How can a small protein grip a surface where oily side chains, charges and exposed backbone lie side by side? Covering hydrocarbon is favorable, but every polar group stripped of water needs a new partner. That is the problem this hydroxyacylglutathione hydrolase family protein from Bacillota poses for a 67-residue minibinder.

Target sequence: MMEINPVKAFSDNYIWVMEEGAEAVIVDPGEAGDVLAYLDKKALNLTAILLTHKHDDHIGGVRKILEKYPETPIFGPVETTDLATQVVKEGDTFNLFGKEVKVFKTAGHTEEHISFLIEDVLFSGDALFSGGCGRVFTGDYQAQYDALQKFNQL

Starting binder: MNFFLLTKLANIIIVSGVSEEELEEFLEENEYEAVREGDAVVYRFPNGSKLEVYPAKKGKYSVIFRR

Co-folded model of the target and the binder:
């Protein structure tokens, strides 16, 4: 059964880890140290990294993780092409844990932000709509509105 | 954001960068019991679903909603 666990990072961020058997997938690793220690402690083998968007607090750990796991496939949107080994976009699918992952473009927070749906689990990154006007730092209100409509229609 | 509506798509919903205001707005609209479990506060709703809230960078939260 697939489990999803938060790993507290050094900068008080949380990095989400999907686990099944001895396999692990990391989502948006903004830092490397604590998630690498977590994998070692639980004897987990890293099989993929998922990136929702390009901000440093979601990608900053990738290069250091690759020092230990140099052949790890990395799925991410076009804005992460300097890191992603598999650039994915709206409507693309791939497999993790023998399960289909569906990719949705959920632009708003960043222009090419994506979300991942695997079985009954949605990793939305920072895509969900901010309730306050002062929370929109990208200035792209139309893209945030479109992302919310896409989620509500699914 | 109303997590209950998203359960048409997924029974588990993970969100980063949730503001304190967004969290308060969701909680204000719903009845719950809150329990601290390690680093998280877990909000349990009458329908059996729960929201696990992990404090992140200043004024932000990482959350997992489980139906």
């Amino acid at each position: 059964m697939m489990e999803i666990n938060p790993v507290k990072a050094f900068s008080d961020n949380y990095i989400w880890v999907m686990e099944e058997g001895a396999e692990a997938v990391i989502v948006d690793p903004g830092e490397a140290g604590d998630v690498l220690a977590y994998l070692d402690k639980k004897a987990l083998n890293l099989t993929a990294i998922l990136l929702t968007h390009k901000h440093d607090d979601h990608i900053g750990g990738v290069r250091k993780i690759l020092e230990k796991y140099p052949e790890t496939p990395i799925f991410g949107p076009v804005e992460t092409t300097d890191l992603a080994t598999q650039v994915v976009k709206e409507g693309d699918t791939f497999n993790l844990f023998g399960k289909e992952v569906k990719v949705f473009k959920t632009a708003g927070h960043t222009e090419e932000h994506i979300s991942f749906l695997i079985e009954d689990v949605l990793f939305s990154g920072d895509a969900l709509f901010s309730g306050g006007c002062g929370r929109v730092f990208t200035g792209d209100y139309q893209a945030q509105y479109d992302a919310l409509q896409k989620f509500n229609q699914l | 954001m109303n997590f209950f509506l998203l359960t048409k798509l997924a029974n588990i919903i993970i969100v980063s960068g949730v503001s304190e205001e967004e969290l308060e707005e969701f909680l204000e609209e719903n009845e719950y019991e809150a329990v601290r479990e390690g680093d998280a506060v877990v909000y349990r709703f009458p329908n059996g679903s729960k929201l696990e809230v992990y404090p992140a960078k200043k004024g932000k939260y990482s959350v997992i909603f489980r139906r």

Nobody has measured binding here; all structures and outcomes are computed predictions. Each variant is built on the running best and compared with it, and only helpful variants are carried forward. Residues belong to the binder unless labelled as the target's.

## Variant 1: Two lysines

Lys57 grazes target Ser11 and Asp12, while Lys60 sits near the like charge of target Arg135. What follows from p.Lys57Arg and p.Lys60His?

Result: The pair is predicted to be harmless, with no gain. Arg57 forms a salt bridge with target Asp57 and His60 loses contact, but the binder shifts, perhaps offsetting the better charge match.

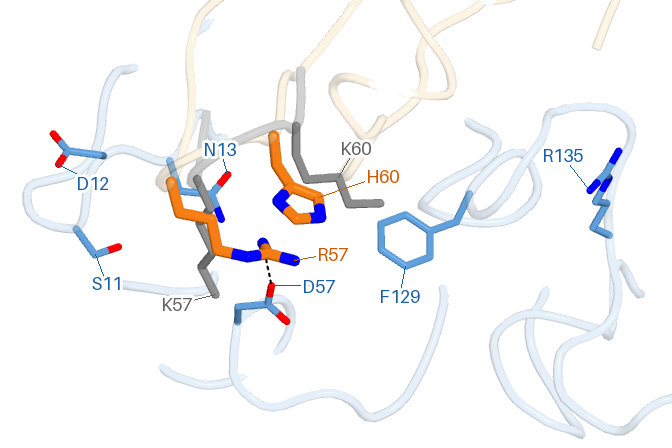
Changes p.Lys57Arg and p.Lys60His (old side chains gray, new orange) with target Asp12, Asp57 and Arg135 (blue). Only one of the repeated predictions is pictured each time, with dashes for its possible hydrogen bonds; the text follows the consensus of the predictions, so the two can differ.

## Variant 2: A longer acid

Helical Glu21 has no lasting contact, and loop residue Asp39 brushes target Lys8 and Tyr14. Do p.Glu21Gln and p.Asp39Glu matter?

Result: The predicted effect is neutral. Glu39 gains a salt bridge to target Lys8 and a hydrogen bond to target Tyr14, which may only repay the cost of shedding water.

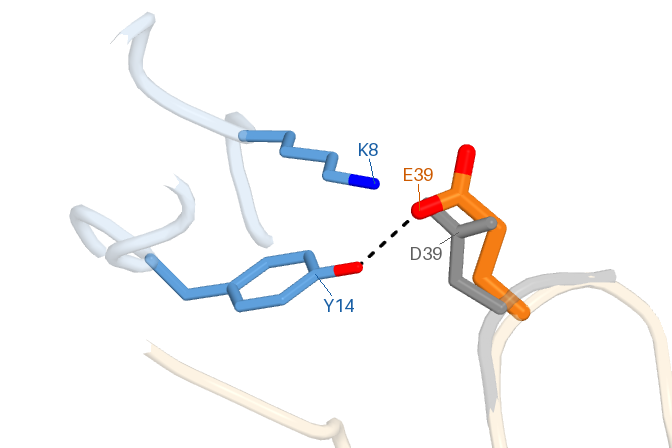
Change p.Asp39Glu with target Lys8 and Tyr14.

## Variant 3: Moving a charge

Loop residue Ala10 rests against target Asp120, Val121 and Leu122, and helical Glu22 against target Ser130. What about p.Ala10Asp with p.Glu22Ile?

Result: This is predicted to be harmful. Ile22 finds target Phe129, but Asp10 disengages and Asn11 loses its backbone pairing. Repulsion from target Asp120 may contribute.

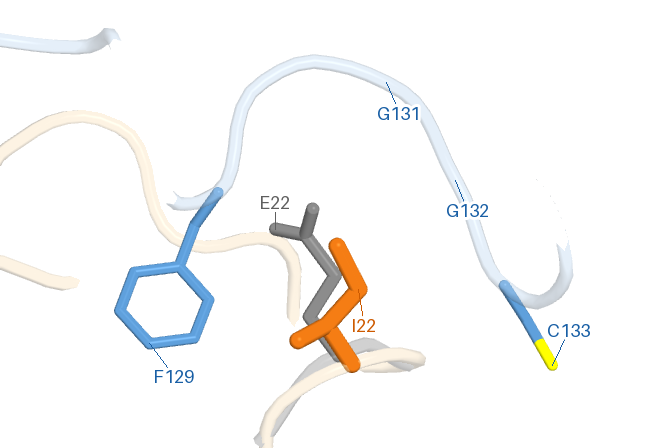
Change p.Glu22Ile with target Phe129 and Gly132, the old binder overlaid on the new pose.

## Variant 4: Moving a ring

Phe3 has no settled contact, while Ile12 pairs its backbone with target Asp120 and Leu122 and touches target Val121. How do p.Phe3Val and p.Ile12Phe fare?

Result: They are predicted to be harmful. Phe12 keeps those contacts, but Leu6 and Leu9 lose packing, possibly because the neighboring loop is disturbed.

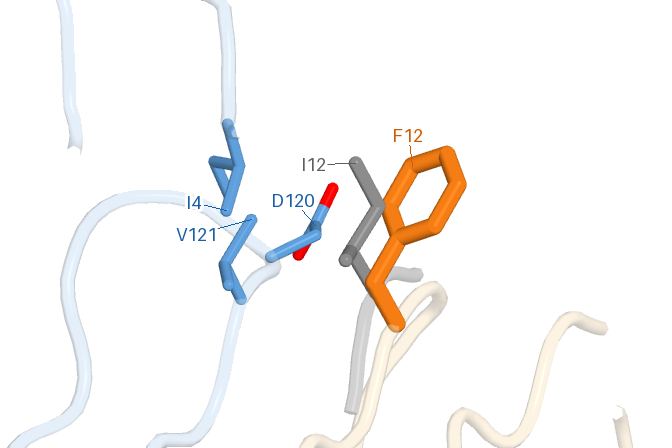
Change p.Ile12Phe with target Ile4, Asp120 and Val121.

## Variant 5: The first strand

Ile13 lies against target Leu122, and Ser19 has no regular partner. What do p.Ile13Leu and p.Ser19Ala do?

Result: The changes are predicted to be harmless. Leu13 keeps target Leu122 and adds target Leu128, suggesting that either oily isomer fits.

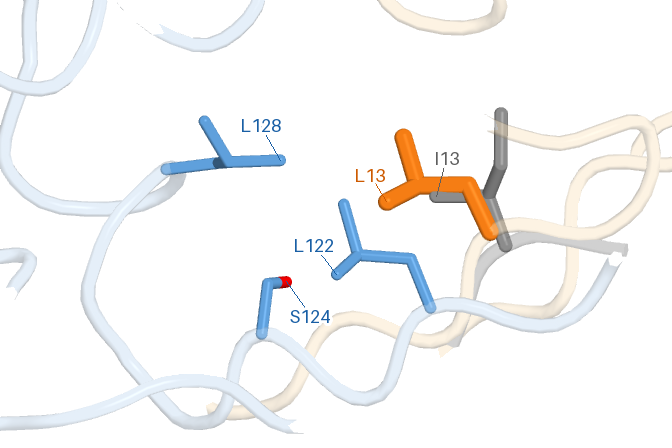
Change p.Ile13Leu with target Leu122 and Leu128.

## Variant 6: Two leucines

Met1 makes no lasting contact, and Ile64, in the last strand, meets target Trp16. Will p.Met1Leu and p.Ile64Leu register?

Result: They are predicted to be helpful and enter the running best. Leu64 stays on target Trp16, and Leu1 skims target Lys105 and Thr106. The binder shifts, bringing Phe3 onto target Phe137 and Phe4 onto target Gln144 and Leu148, which may explain the gain.

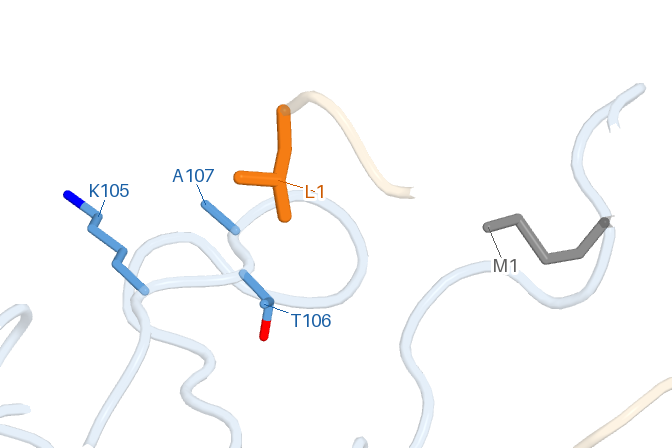
Change p.Met1Leu with target Lys105 and Thr106, the old binder overlaid on the new pose.

## Variant 7: Small strand residues

Gly17 grazes target Asp126, and Ala56 grazes target Asp12 and Asn13. Is there room for p.Gly17Glu and p.Ala56Ser?

Result: Together they are predicted to be harmless. Both new residues hydrogen-bond to those neighbors, perhaps balancing repulsion between Glu17 and target Asp57 and Asp126.

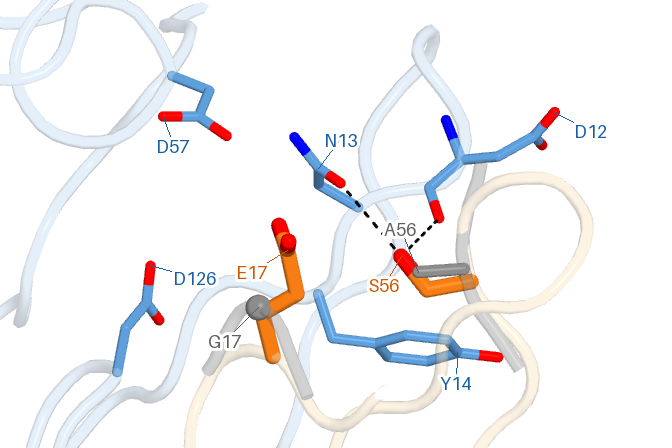
Changes p.Ala56Ser and p.Gly17Glu with target Asp12, Asn13, Asp57 and Asp126.

## Variant 8: Facing aromatic rings

Ile14 covers target Trp16 and Phe123 while pairing with the target's backbone, and Phe65 meets target Phe137. What happens with p.Ile14Lys and p.Phe65Val?

Result: This is predicted to be severely harmful. The binder can no longer be placed reliably. Burying a charge and removing a ring are both plausible causes.

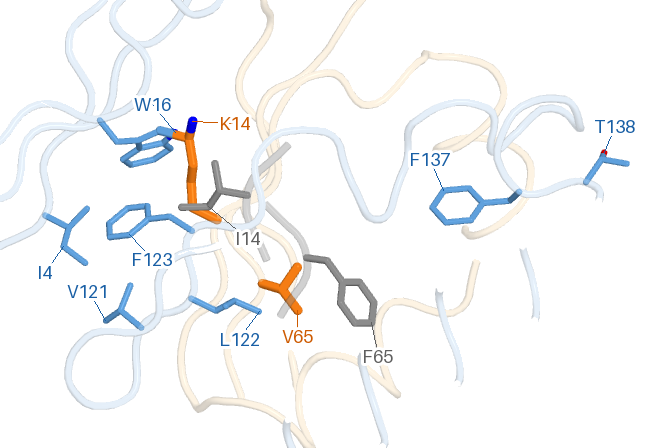
Changes p.Ile14Lys and p.Phe65Val with target Trp16, Phe123 and Phe137.

## Variant 9: Amide and thioether

Helical Leu23 just reaches target Phe129, and Phe65 leans on target Phe137. How about p.Leu23Asn and p.Phe65Met?

Result: A very harmful effect is predicted. Neither new residue holds the target, and Phe3 and Phe4 lose packing. Both variants lacking the Phe65 ring suffer, hinting at its importance, though neither isolates it.

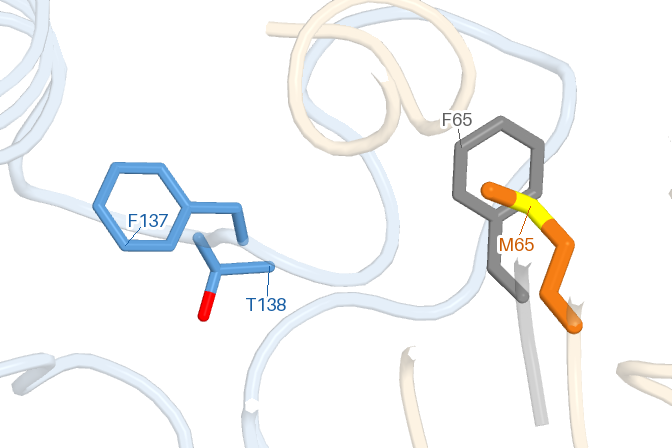
Change p.Phe65Met with target Phe137 and Thr138.

## Variant 10: The opening loop

Phe3 now touches target Phe137, and Leu9 touches target Phe104. What comes of p.Phe3Leu and p.Leu9Glu?

Result: Predicted to be helpful, this variant becomes the running best. Leu3 settles on target Ser124 and Ala127. Glu9 forms a salt bridge with target Lys102 and lies against target Leu117, so a charged tip on a hydrocarbon stem seems to suit this mixed patch.

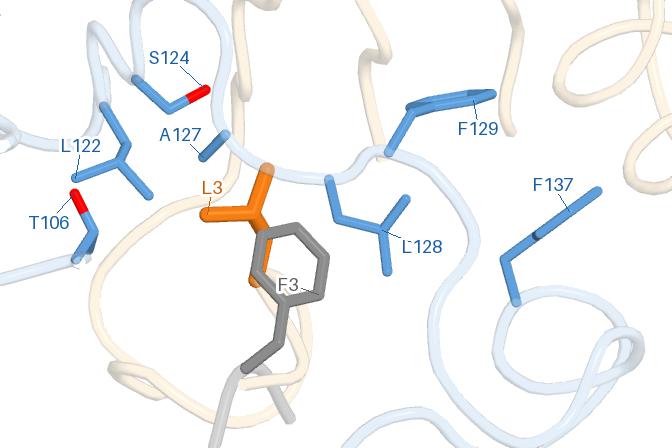
Change p.Phe3Leu with target Ser124, Ala127 and Phe137.

## Variant 11: Moving an arginine

Gly17 lightly contacts target Asp126, as terminal Arg67 does target Tyr141. Where do p.Gly17Arg and p.Arg67Leu lead?

Result: They are predicted to be strongly harmful. Arg17 pairs with target Asp57 and Leu67 meets target Phe137, but the binder moves. Losing the Leu3 packing and the Glu9 salt bridge probably outweighs these gains.

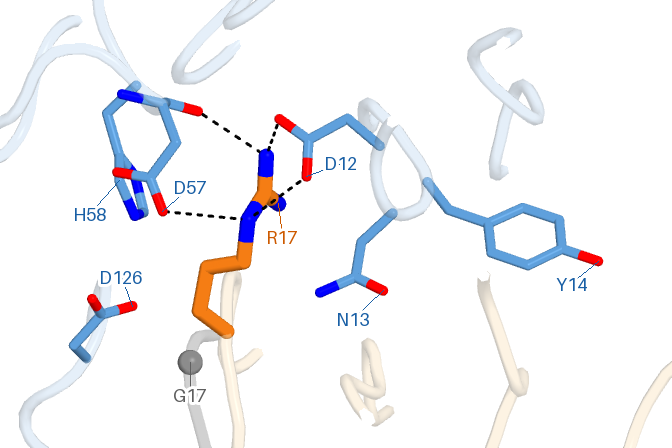
Change p.Gly17Arg with target Asp57, His58 and Asp126.

## Variant 12: Two loop asparagines

Asn2 hydrogen-bonds to the backbone of target Gly131, and Asn11 to target Asp120. What would p.Asn2Val and p.Asn11Ser do?

Result: The combination is predicted to be harmful. Ser11 preserves its contacts, but Val2 lets go and Ser16 loses hydrogen bonds to target Gly125 and Asp126, a possible source of the cost.

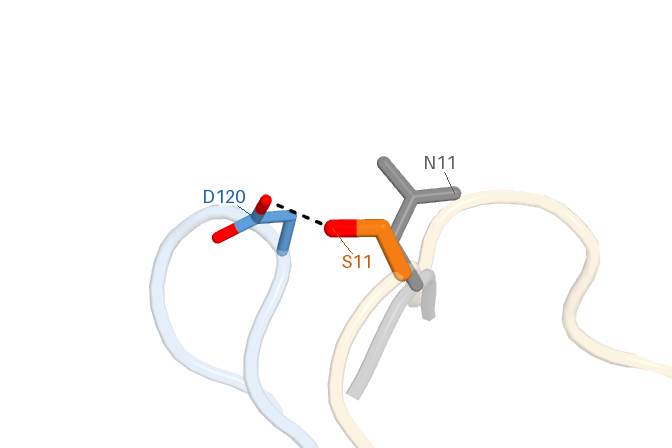
Change p.Asn11Ser with target Asp120.

## Variant 13: Larger side chains

Leu1 sits on target Thr106, and strand residue Phe45 on target Phe137. How does the site take p.Leu1Phe and p.Phe45Trp?

Result: The pair is predicted to be helpful and joins the running best. Phe1 spans target Thr106 and Ala127, Trp45 meets target Thr138, and Leu3 and Phe4 gain packing. Broader surface burial is a likely reason.

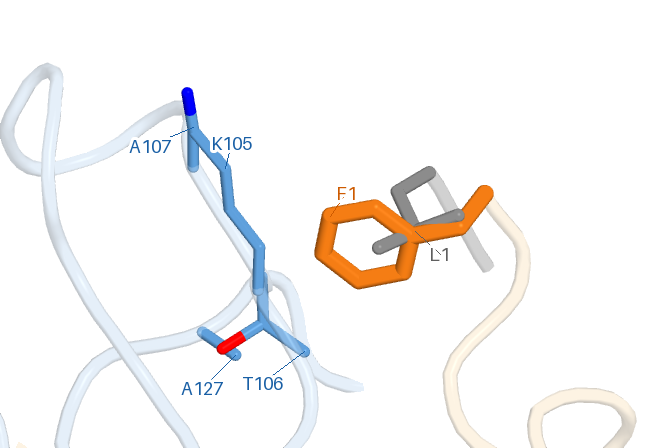
Change p.Leu1Phe with target Thr106 and Ala127.

## Variant 14: Hydroxyl and charge reversal

Ile13 contacts target Leu122, while helical Glu25 skims target Gly132. What of p.Ile13Thr and p.Glu25Arg?

Result: These are predicted to be very harmful. Thr13 still touches target Leu122 and Arg25 stays peripheral, yet Phe1 and Leu3 lose contacts. A more polar position 13 may support the opening loop poorly.

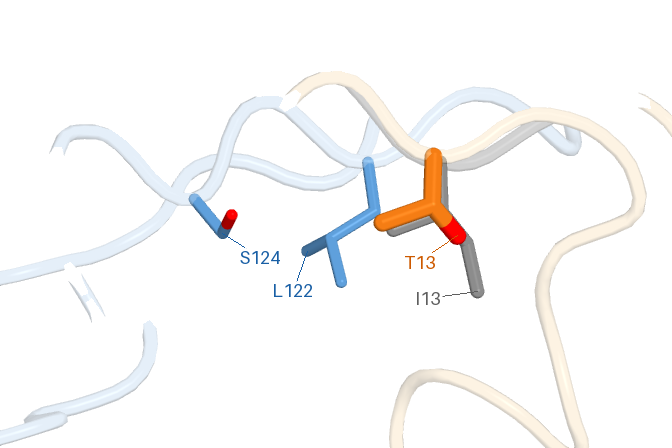
Change p.Ile13Thr with target Leu122 and Ser124.

## Variant 15: Threonine in other company

Phe1 covers target Thr106 and Ala127, and Ile13 meets target Leu122. What if p.Phe1Leu accompanies p.Ile13Thr?

Result: The predicted effect is harmful. Thr13 keeps its contact, Leu1 detaches, and Leu3 again leaves target Leu122 and Ser124. Suspicion of threonine grows, although it is never tested alone.

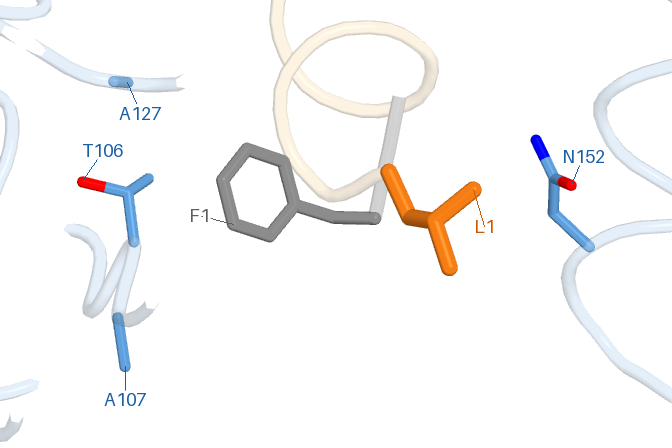
Change p.Phe1Leu with target Thr106 and Ala127.

## Variant 16: More hydrocarbon

Glu22 now lies against target Phe129 and hydrogen-bonds to its backbone, while Ala56 brushes target Asp12 and Asn13. How do p.Glu22Val and p.Ala56Met compare?

Result: They are predicted to be harmful. Met56 rests on target Asn13, but Val22 loses contact as the binder shifts, perhaps because its side chain cannot hydrogen-bond.

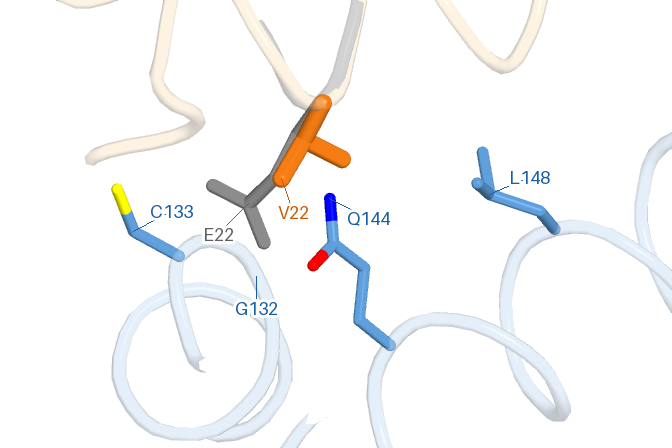
Change p.Glu22Val with target Gly132 and Cys133, the old binder overlaid on the new pose.

## Variant 17: Helix and loop

Phe26 covers target Phe129, Ser130, Gly134 and Thr138, while Asp39 grazes target Lys8 and Tyr14. What follows p.Phe26Arg and p.Asp39Ser?

Result: A severely harmful outcome is predicted. Ser39 hydrogen-bonds to target Tyr14, but Arg26 finds no stable partner. A charged chain probably cannot replace the ring on this uncharged patch.

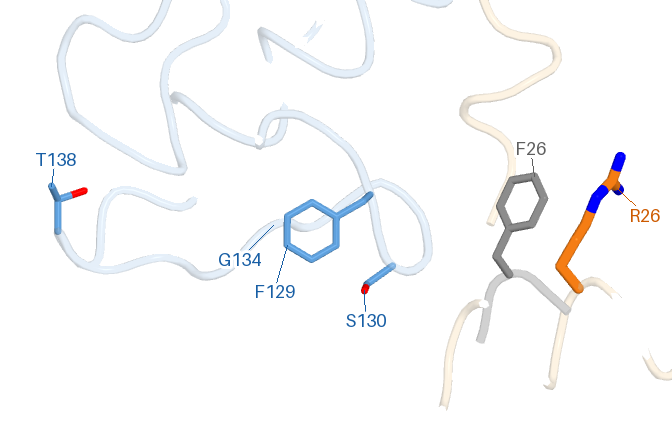
Change p.Phe26Arg with target Phe129, Ser130, Gly134 and Thr138.

## Variant 18: A longer polar group

Phe1 spans target Thr106 and Ala127, and strand residue Ser62 just reaches target Tyr14 and Trp16. What do p.Phe1Leu and p.Ser62Gln bring?

Result: This variant is predicted to be harmful. Gln62 hydrogen-bonds to target Asn13, Tyr14 and Trp16, but Leu1 misses target Ala127. The new bonds may not repay the lost packing.

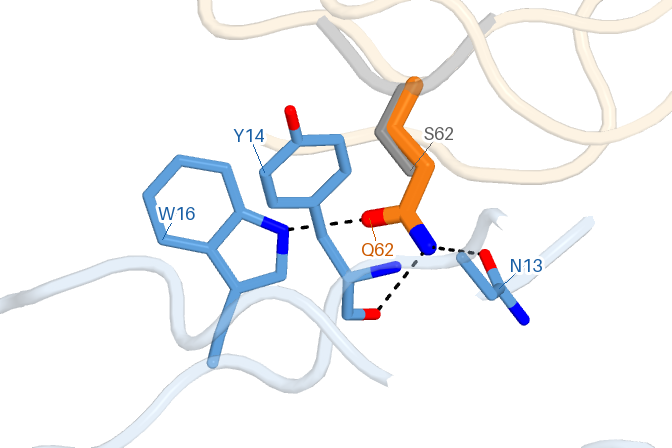
Change p.Ser62Gln with target Asn13, Tyr14 and Trp16.

## Variant 19: Strand neighbors

Gly17 skims target Asp126, and Val18 rests on target Phe129. What happens with p.Gly17Lys and p.Val18Ile?

Result: They are predicted to be strongly harmful. Lys17 pairs with target Asp57, Ile18 meets target Leu128, and Ile13 now makes backbone bonds to target Asp120 and Leu122. The new attraction may pull the strand out of register.

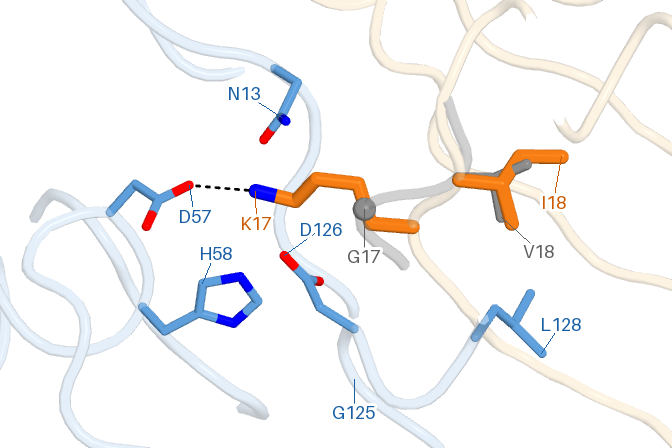
Changes p.Gly17Lys and p.Val18Ile with target Asp57, His58 and Leu128, the old binder overlaid on the new pose.

## What does this target want?

The overall best is variant 13, predicted to be far better than the start, with a confidently modelled interface. It carries p.Met1Phe, p.Phe3Leu, p.Leu9Glu, p.Phe45Trp and p.Ile64Leu.

Final binder: FNLFLLTKEANIIIVSGVSEEELEEFLEENEYEAVREGDAVVYRWPNGSKLEVYPAKKGKYSVLFRR

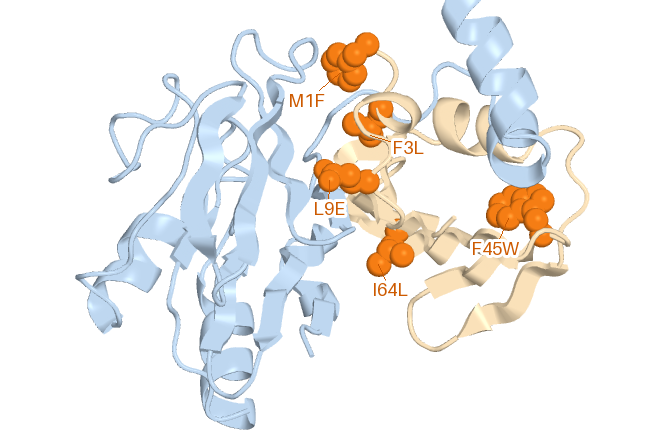
The final complex, target pale blue and binder pale orange, with side chains that differ from the start as orange spheres.

The predictions favor a binder whose backbone, from Asn11 to Ser16, pairs with target Asp120 through Gly125, with oily side chains at binder positions 13 and 14. Ile14, Tyr54 and Leu64 surround target Trp16, while aromatic Phe4, Phe26, Trp45 and Phe65 cover the patch around target Phe129, Phe137 and Thr138. In the opening loop, they favor a ring at position 1, leucine at 3 and an acid at 9 facing target Lys102; in the helix, a hydrogen-bonding glutamate at 22.

Because changes come in pairs, single-residue lessons remain inferences. Still, the predictions argue against charge at binder positions 10, 14 and 26, positive charge at 17, threonine at 13 and loss of the ring at 65. They favor extra polar contacts only where strand pairing and hydrophobic packing survive.